# Designing a minibinder against an ImmA/IrrE family metallo-endopeptidase

A histidine, able both to hydrogen-bond and to offer its ring for packing, stood out among the largely nonpolar strand residues of this site. The target was an ImmA/IrrE family metallo-endopeptidase from Bacilli, possibly a single domain of it, and the binder was a helical protein of 66 residues. All structures and binding outcomes here were computed, not measured.

Target sequence: MDKIDFTLKKLLKKHETNDVEKLIKCSGILLLHTELDRDTWGFTCSHKRITSIVINQNLTHETSTFVMAHELGHALLHKGVNTPFLRNVTTGTFIPRIEKEANQFAFKLLLNSFENYEAMTKYQILDTLSLPDEMERFIKK

Starting binder: MSERERSFFIELLKRILRANGFSDEEIESIDYDRVLEKFGSELQEFLSGNLDLEDFVSFVLRYARQ

The predicted pose of the binder on its target:
Amino acid sequence: MDKIDFTLKKLLKKHETNDVEKLIKCSGILLLHTELDRDTWGFTCSHKRITSIVINQNLTHETSTFVMAHELGHALLHKGVNTPFLRNVTTGTFIPRIEKEANQFAFKLLLNSFENYEAMTKYQILDTLSLPDEMERFIKK
Amino acid sequence: MSERERSFFIELLKRILRANGFSDEEIESIDYDRVLEKFGSELQEFLSGNLDLEDFVSFVLRYARQ
């Protein structure tokens, strides 16, 4: 079982919900929805064991849910990392390893209730989650 | 500053102080409205992504320890 699968299984078993906002709150993580720069979707910050997630209030509900799952991934997998989640990550289509892991965590969390989502195409995943097509690049198959 | 932002920062500040050895009595004695006024620019820099959490924590701890 890889690191992401282990972390997700432990989280879901402990809190018995797949509601991202409830998972954040039950994990003792402070959550704020507020105005952020247009190109900043959200970020995770930590000090010792104090973790905060800040989400751009101007996102659609579905995009906000994905970003919360992504930032929760950072909080659980990447302690001590403060990287903003931007709409335009890089011009060269490069996605850093920790961002790929946070994206993978987010998709696995949000698709946890779907039988065998591994068989879904990238566009089936985006359609199911009501996410914009530009996010296809965040899905690894 | 919205009430949602105020509530978030007060809880954040309480947790930071607790993590750095402040007693519950010390934490509850603080005038948080005055702290938020004093550090208003630092709070905006934090929300804008121009100040990381460790720098913000440093400002708060220096203030709280005077």
């Amino acid at each position: 079982m890889d690191k992401i699968d282990f972390t997700l299984k432990k989280l879901l078993k402990k809190h018995e919900t797949n509601d991202v906002e409830k998972l954040i709150k039950c994990s003792g993580i402070l959550l704020l929805h507020t105005e952020l720069d247009r190109d900043t979707w959200g970020f995770t910050c930590s000090h010792k064991r104090i973790t905060s997630i800040v989400i751009n209030q101007n996102l659609t509900h579905e995009t906000s849910t994905f970003v919360m799952a992504h930032e929760l991934g950072h909080a659980l997998l990447h302690k001590g990392v403060n990287t903003p989640f931007l709409r335009n990550v890089t011009t060269g289509t490069f996605i850093p390893r920790i961002e790929k892991e946070a994206n993978q965590f987010a998709f696995k969390l949000l698709l946890n209730s779907f039988e065998n989502y591994e068989a879904m195409t990238k566009y089936q995943i985006l359609d199911t989650l009501s996410l914009p097509d530009e996010m296809e690049r965040f899905i690894k198959k | 500053m919205s009430e949602r932002e105020r509530s978030f920062f007060i809880e954040l500040l309480k947790r930071i102080l607790r993590a750095n050895g402040f007693s519950d009595e010390e934490i509850e004695s603080i005038d948080y409205d005055r702290v938020l006024e004093k550090f208003g620019s630092e709070l905006q820099e934090f929300l804008s992504g121009n100040l990381d959490l460790e720098d913000f924590v440093s400002f708060v701890l220096r203030y709280a320890r005077q």

In the starting model, the binder's first helix lay along the target strand running from Leu30 to Thr34. Its third and fourth helices met the target's Phe43, Cys45, Ser46 and the histidine, His47.

1. E5L/L12K/N20H ranked far lower than the starting design. Binder Glu5 had hydrogen-bonded to target Thr34, Leu12 had rested on target Leu30, and Asn20 had bonded to target His47 and Lys48. No reliable binding geometry emerged, and any of these changes could have been responsible.

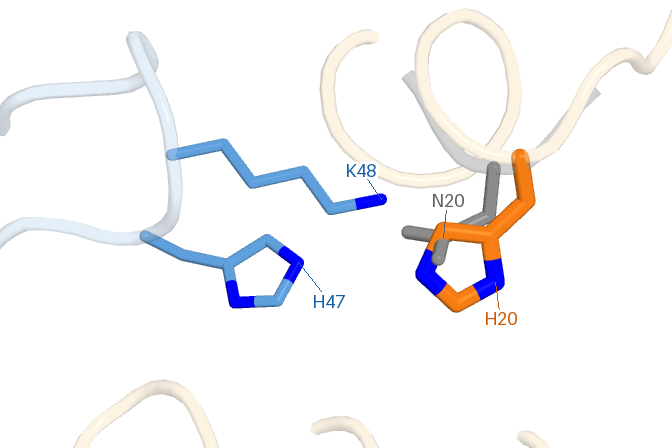
N20H, laid onto the earlier pose near target His47 and Lys48, with the old side chain gray, the new one orange and target residues blue. Only one of the repeated predictions is pictured each time, with dashes for its possible hydrogen bonds; the description keeps to bonds found in a majority of the models.

2. F8N underperformed badly in silico. The binder's Phe8 ring had nestled against target Leu30, Leu31, Leu32 and Ser52, and without it the binder could not be placed with confidence. A small polar amide was probably a poor cover for this greasy patch.

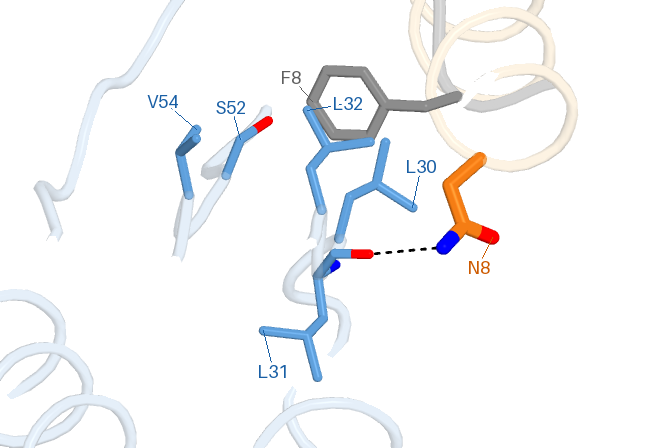
F8N beside target Leu30, Leu31, Leu32, Ser52 and Val54.

3. E5Y/L47F/E54F ranked much lower. Aromatic rings replaced the glutamates that had hydrogen-bonded to target Thr34 and His47, along with a leucine that had only grazed the target. The resulting pose was uncertain, and the individual effects could not be separated.

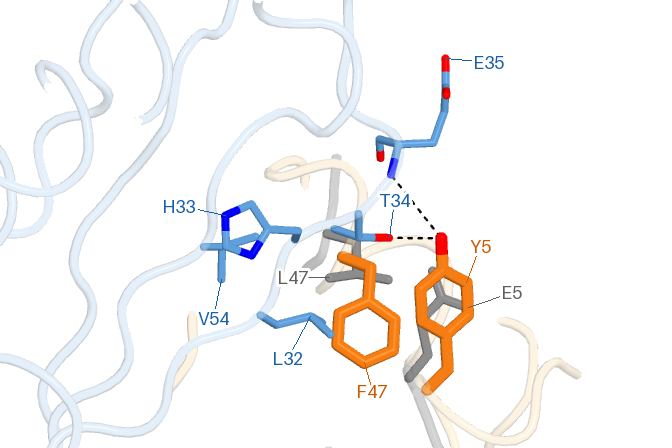
L47F and E5Y near target Leu32, His33, Thr34, Glu35 and Val54.

4. With F8I/N20Q/L53S, the binder underperformed by a wide margin. It gave up the Phe8 ring, lengthened the amide at position 20, and lost Leu53, which had lain against target Cys45, Ser46 and His47. Reduced nonpolar packing may explain why no dependable pose was found.

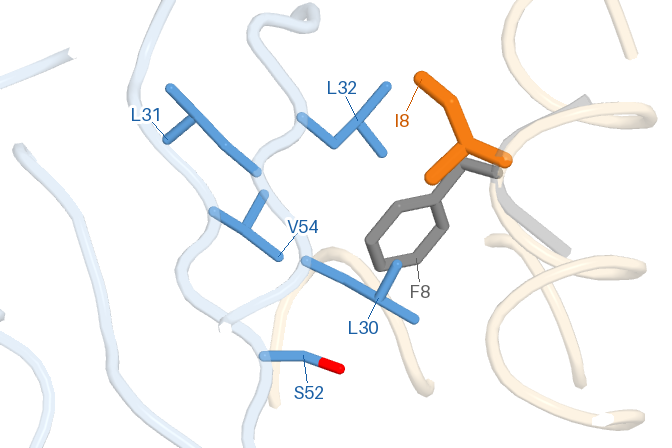
F8I, laid onto the earlier pose, near target Leu30, Leu32 and Ser52.

5. F8W ranked far below the starting design. Tryptophan kept an aromatic ring where the binder had met target Leu30 to Leu32, yet gave no trustworthy complex. This suggested that the patch was sensitive to size and shape as well as polarity.

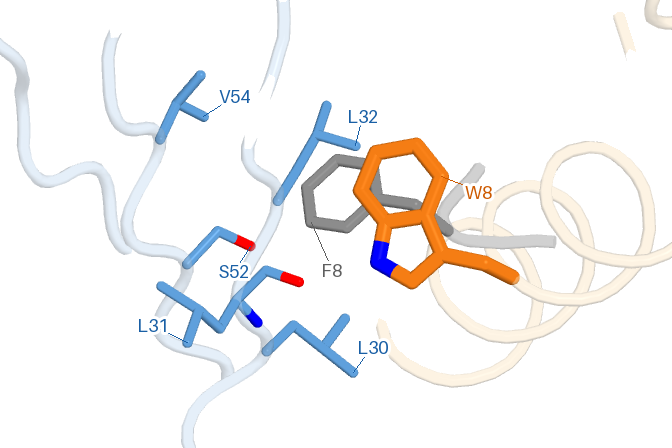
F8W, overlaid on the earlier pose, by target Leu30, Leu32 and Ser52.

6. E54L underperformed in silico. Binder Glu54 had both leaned on target His47 and hydrogen-bonded to it, whereas leucine scarcely reached it. Binder Asn20 also lost its bond to that histidine, so the missing polar contacts were a likely cause.

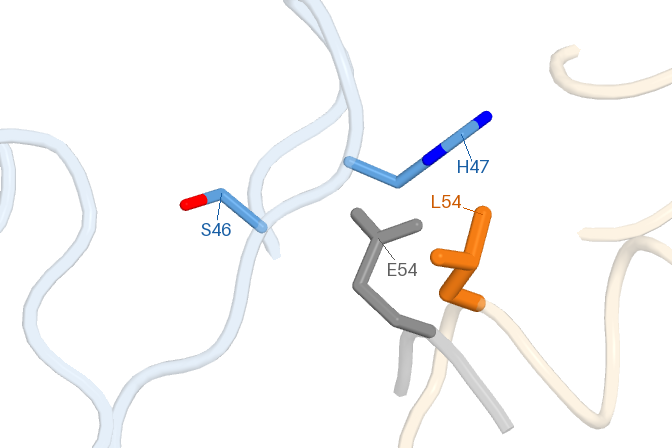
E54L beside target Ser46 and His47.

7. The candidate E11H/A19S/N20V ranked far lower. Binder Glu11 had rested against target Leu30, while Ala19 had only brushed target Lys48 and Ile50. Valine could not reproduce Asn20's side-chain hydrogen bonds, but without a credible pose that remained just one possible explanation.

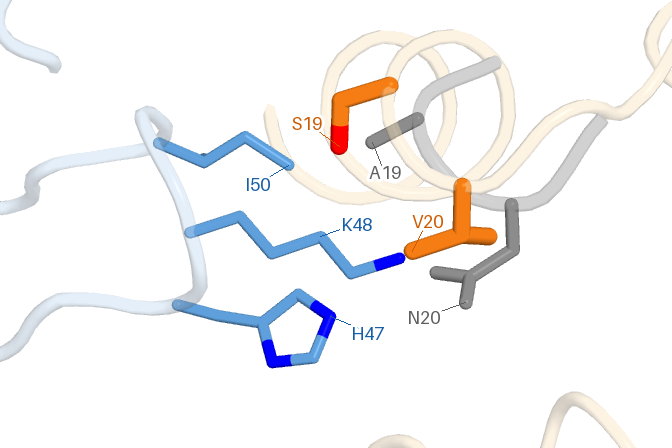
A19S and N20V, laid onto the earlier pose, near target His47, Lys48 and Ile50.

8. R4I/L13I/I16L ranked lower. Binder Arg4 had lain on target Leu32 and bonded to the backbone of His33. The binder now shifted, bringing Ile4 against target Lys48 and moving position 16 from the fringe of target Ile50 to that of Thr34. Binder Asn20 and Glu54 lost their bonds to target His47, while position 13 stayed out of the interface.

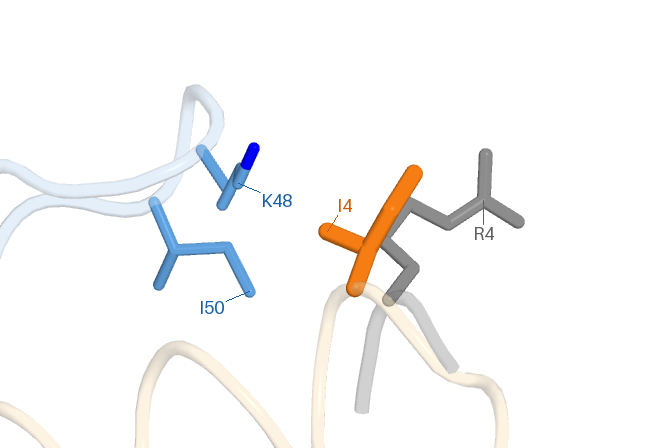
R4I near target Lys48 and Ile50, with the old binder laid onto the new pose.

9. E5M/F8V/E11V underperformed heavily in silico. All the replaced residues had faced the target strand from Leu30 to Thr34, and no convincing pose survived. Nonpolar replacements apparently could not stand in for the original ring and glutamates.

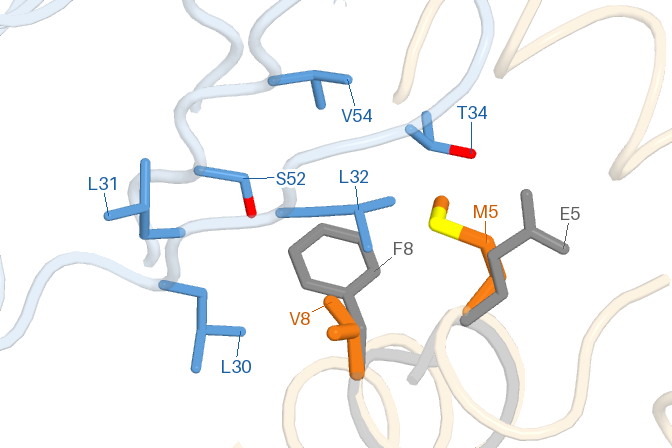
F8V and E5M, overlaid on the earlier pose, near target Leu30, Leu32 and Thr34.

10. L13I outperformed the starting design in silico and was carried forward as the best design so far. Neither side chain touched the target consistently, and the binder even lost Asn20's bond to target Lys48 and Phe46's packing against target Phe43. The contacts did not explain the gain, although altered packing within the binder was one possibility.

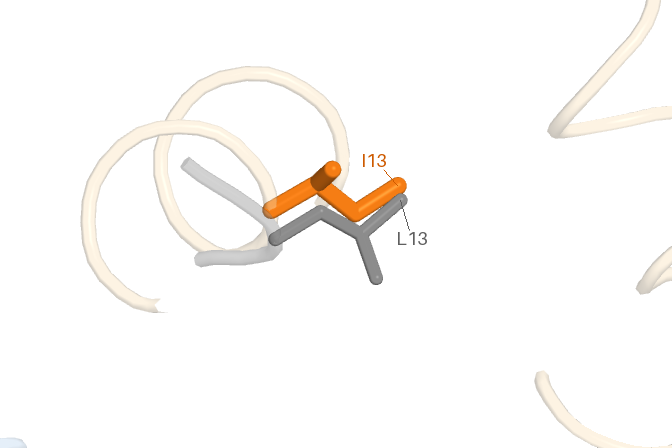
L13I, with no target residue close enough to be drawn.

11. F8L/L47W/G49M ranked far lower than the best design so far. Binder Leu47 had packed against target Thr34, and Gly49 had just skimmed target Phe85. Either the added bulk at these positions or the loss of the Phe8 ring could have left the pose unresolved.

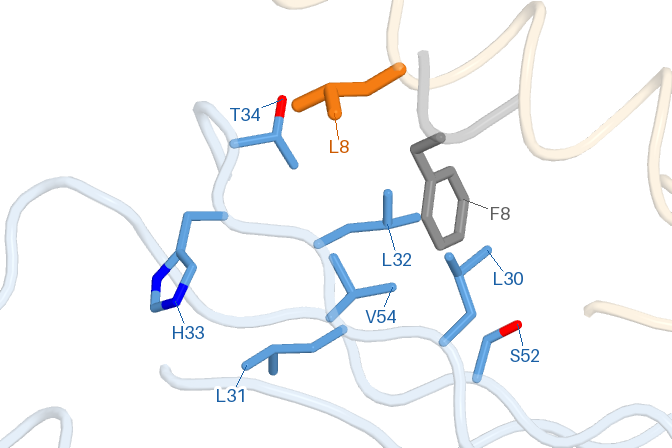
F8L near target Leu30 through Thr34, Ser52 and Val54.

12. F8V/R15K/S48A also underperformed severely. Binder Arg15 had bonded to the backbone of target Gly28 and lain across Leu30, whereas Ser48 had hardly met the target. No reliable complex was predicted. Lysine kept the charge but not arginine's hydrogen-bonding geometry, and removing Phe8 was again a suspect.

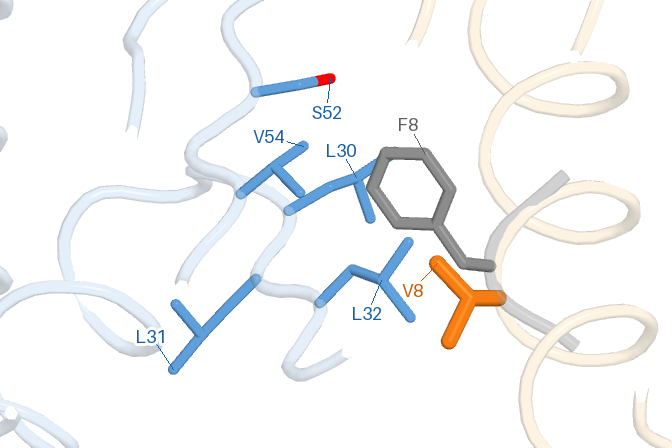
F8V, laid onto the earlier pose, beside target Leu30, Leu32 and Ser52.

13. L47F/G49M/E54N ranked about level with the best design so far and was not kept. The binder docked differently: its position 47 moved from target Thr34 to Leu30 and Ile50, its position 54 left target His47 for faint contacts around His33, and Met49 had no lasting partner. A similar rank thus concealed a different interface.

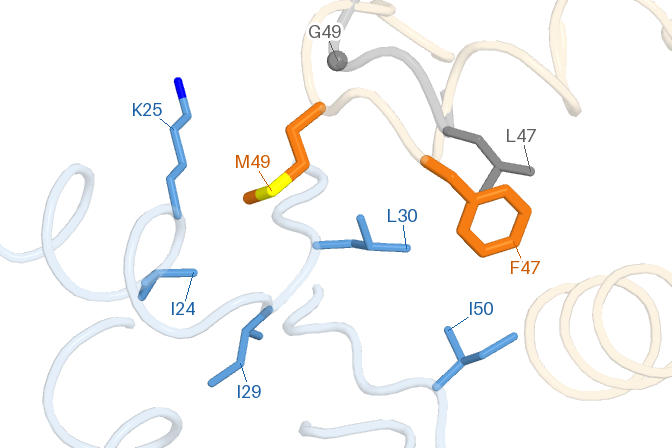
L47F and G49M with target Ile29, Leu30 and Ile50, the old binder laid onto the new pose.

14. For F8L/G49V/L53Y, the rank was far lower. Binder Leu53 had covered target Cys45, Ser46, His47 and Ile50, while Gly49 had been peripheral. Because Phe8 was replaced too and the pose was uncertain, the result said little about tyrosine at position 53.

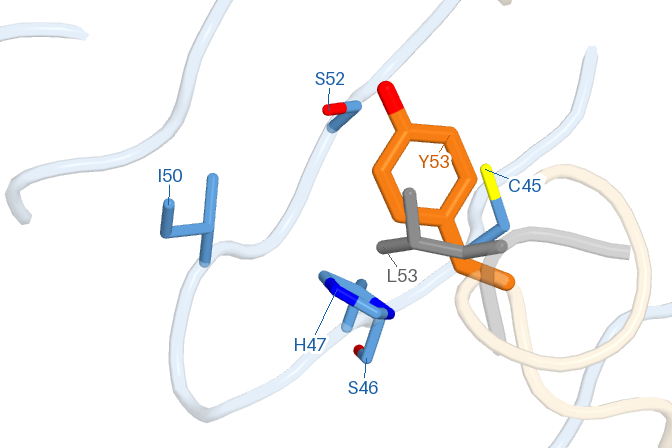
L53Y near target Cys45, Ser46, His47, Ile50 and Ser52.

15. R4V/N20E/L53F ranked higher, and these changes joined L13I in the best design so far. Binder Asn20 had by then no steady partner, but Glu20 formed a salt bridge with target Lys48 and a hydrogen bond to His47. Phe53 lay over target Cys45 to His47, while Val4 only grazed target His33, where Arg4 had packed. Binder Ala19 and Phe46 also picked up target Ile50 and Phe43, respectively. Charge pairing plausibly helped, though no change was tested alone.

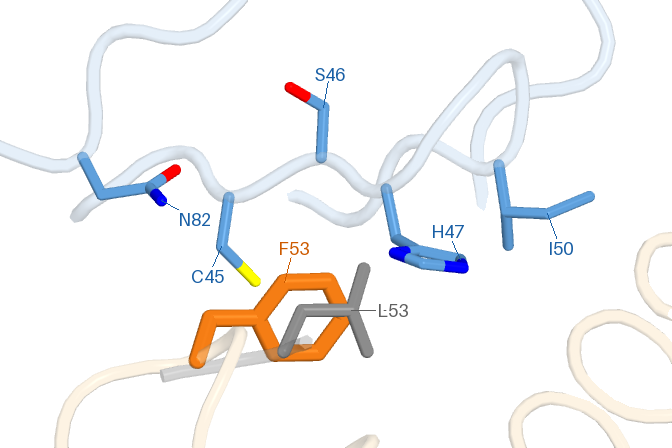
L53F beside target Cys45, Ser46, His47, Ile50 and Asn82.

16. A19I/F46V/E54T greatly underperformed that design in silico. Binder Ile19 spread over target Lys48, Arg49 and Ile50, and Ile16 reached target His47. However, Val46 barely met target Phe43 and Cys45, and binder positions 53 and 54 both let go of target His47. These losses seemed to outweigh the new packing.

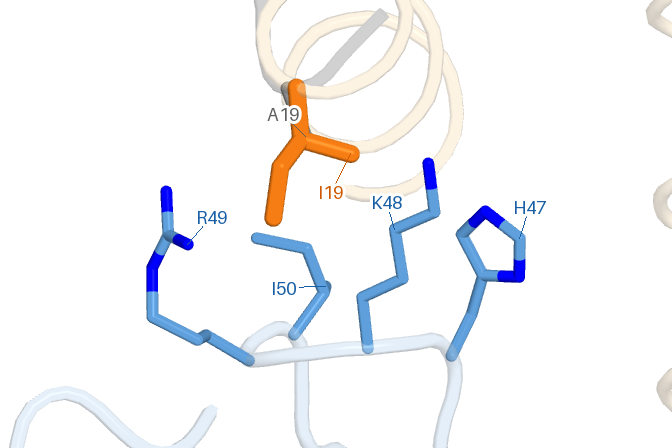
A19I near target His47, Lys48, Arg49 and Ile50.

17. I16L/F56L/V60I outperformed the best design so far in silico and was kept. Binder Ile16 had only brushed target Ile50, whereas Leu16 settled against both Ile50 and His47. Binder Ala19 lost its packing on Ile50, and Glu20 its bond to His47. Positions 56 and 60 had no steady target contact but may have acted within the binder. I16L had also appeared in the lower-ranked candidate 8, so any benefit from it may have depended on the surrounding changes.

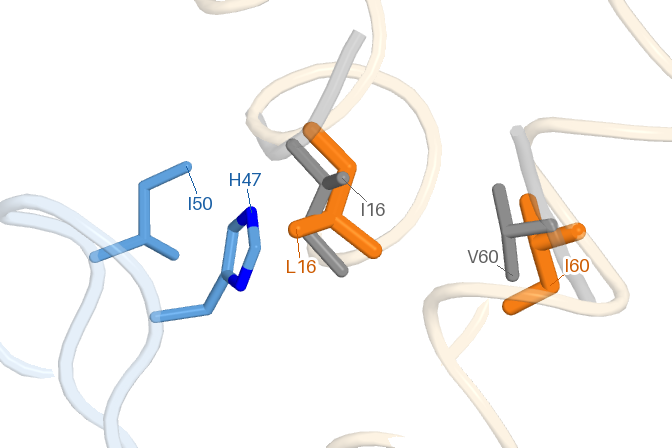
I16L and V60I, with target His47 and Ile50.

Candidate 17 was the best design overall, carrying R4V/L13I/I16L/N20E/L53F/F56L/V60I. It ranked far higher than the start, and its interface was predicted with confidence.

Final binder: MSEVERSFFIELIKRLLRAEGFSDEEIESIDYDRVLEKFGSELQEFLSGNLDFEDLVSFILRYARQ

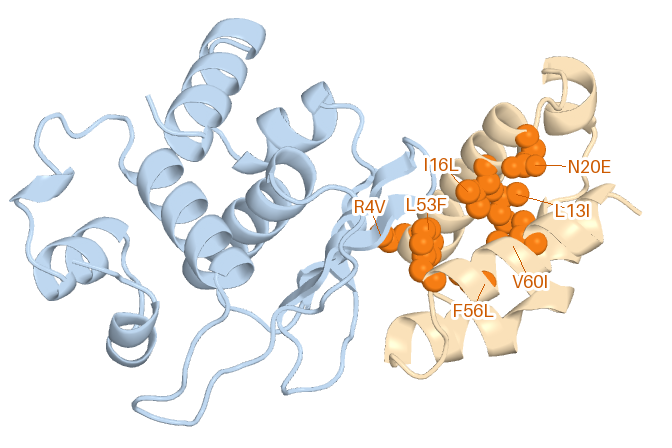
The whole final complex, with the target pale blue, the binder pale orange and side chains that differ from the start as orange spheres.

Along the target's Leu30 to Thr34 strand, the predictions favored phenylalanine at binder position 8. Every candidate that replaced it ranked far lower, although only asparagine and tryptophan were tested alone. Around it, the best design retained Glu5 to bond with target Thr34, Glu11 and Leu12 against target Leu30, and Arg15 to reach the backbone of target Gly28.

Around target His47, the predictions favored a hydrogen-bonding glutamate at binder position 54 amid nonpolar packing from Leu16, Phe53 and Val57. They also favored an acidic binder residue 20 facing target Lys48, and the Phe46 ring over target Phe43 and Cys45, though most of this evidence came from combined changes. They argued against replacing Phe8, trading Glu54 for a nonpolar side chain, or adding packing elsewhere at the expense of the existing contacts with target Phe43, Cys45 and His47.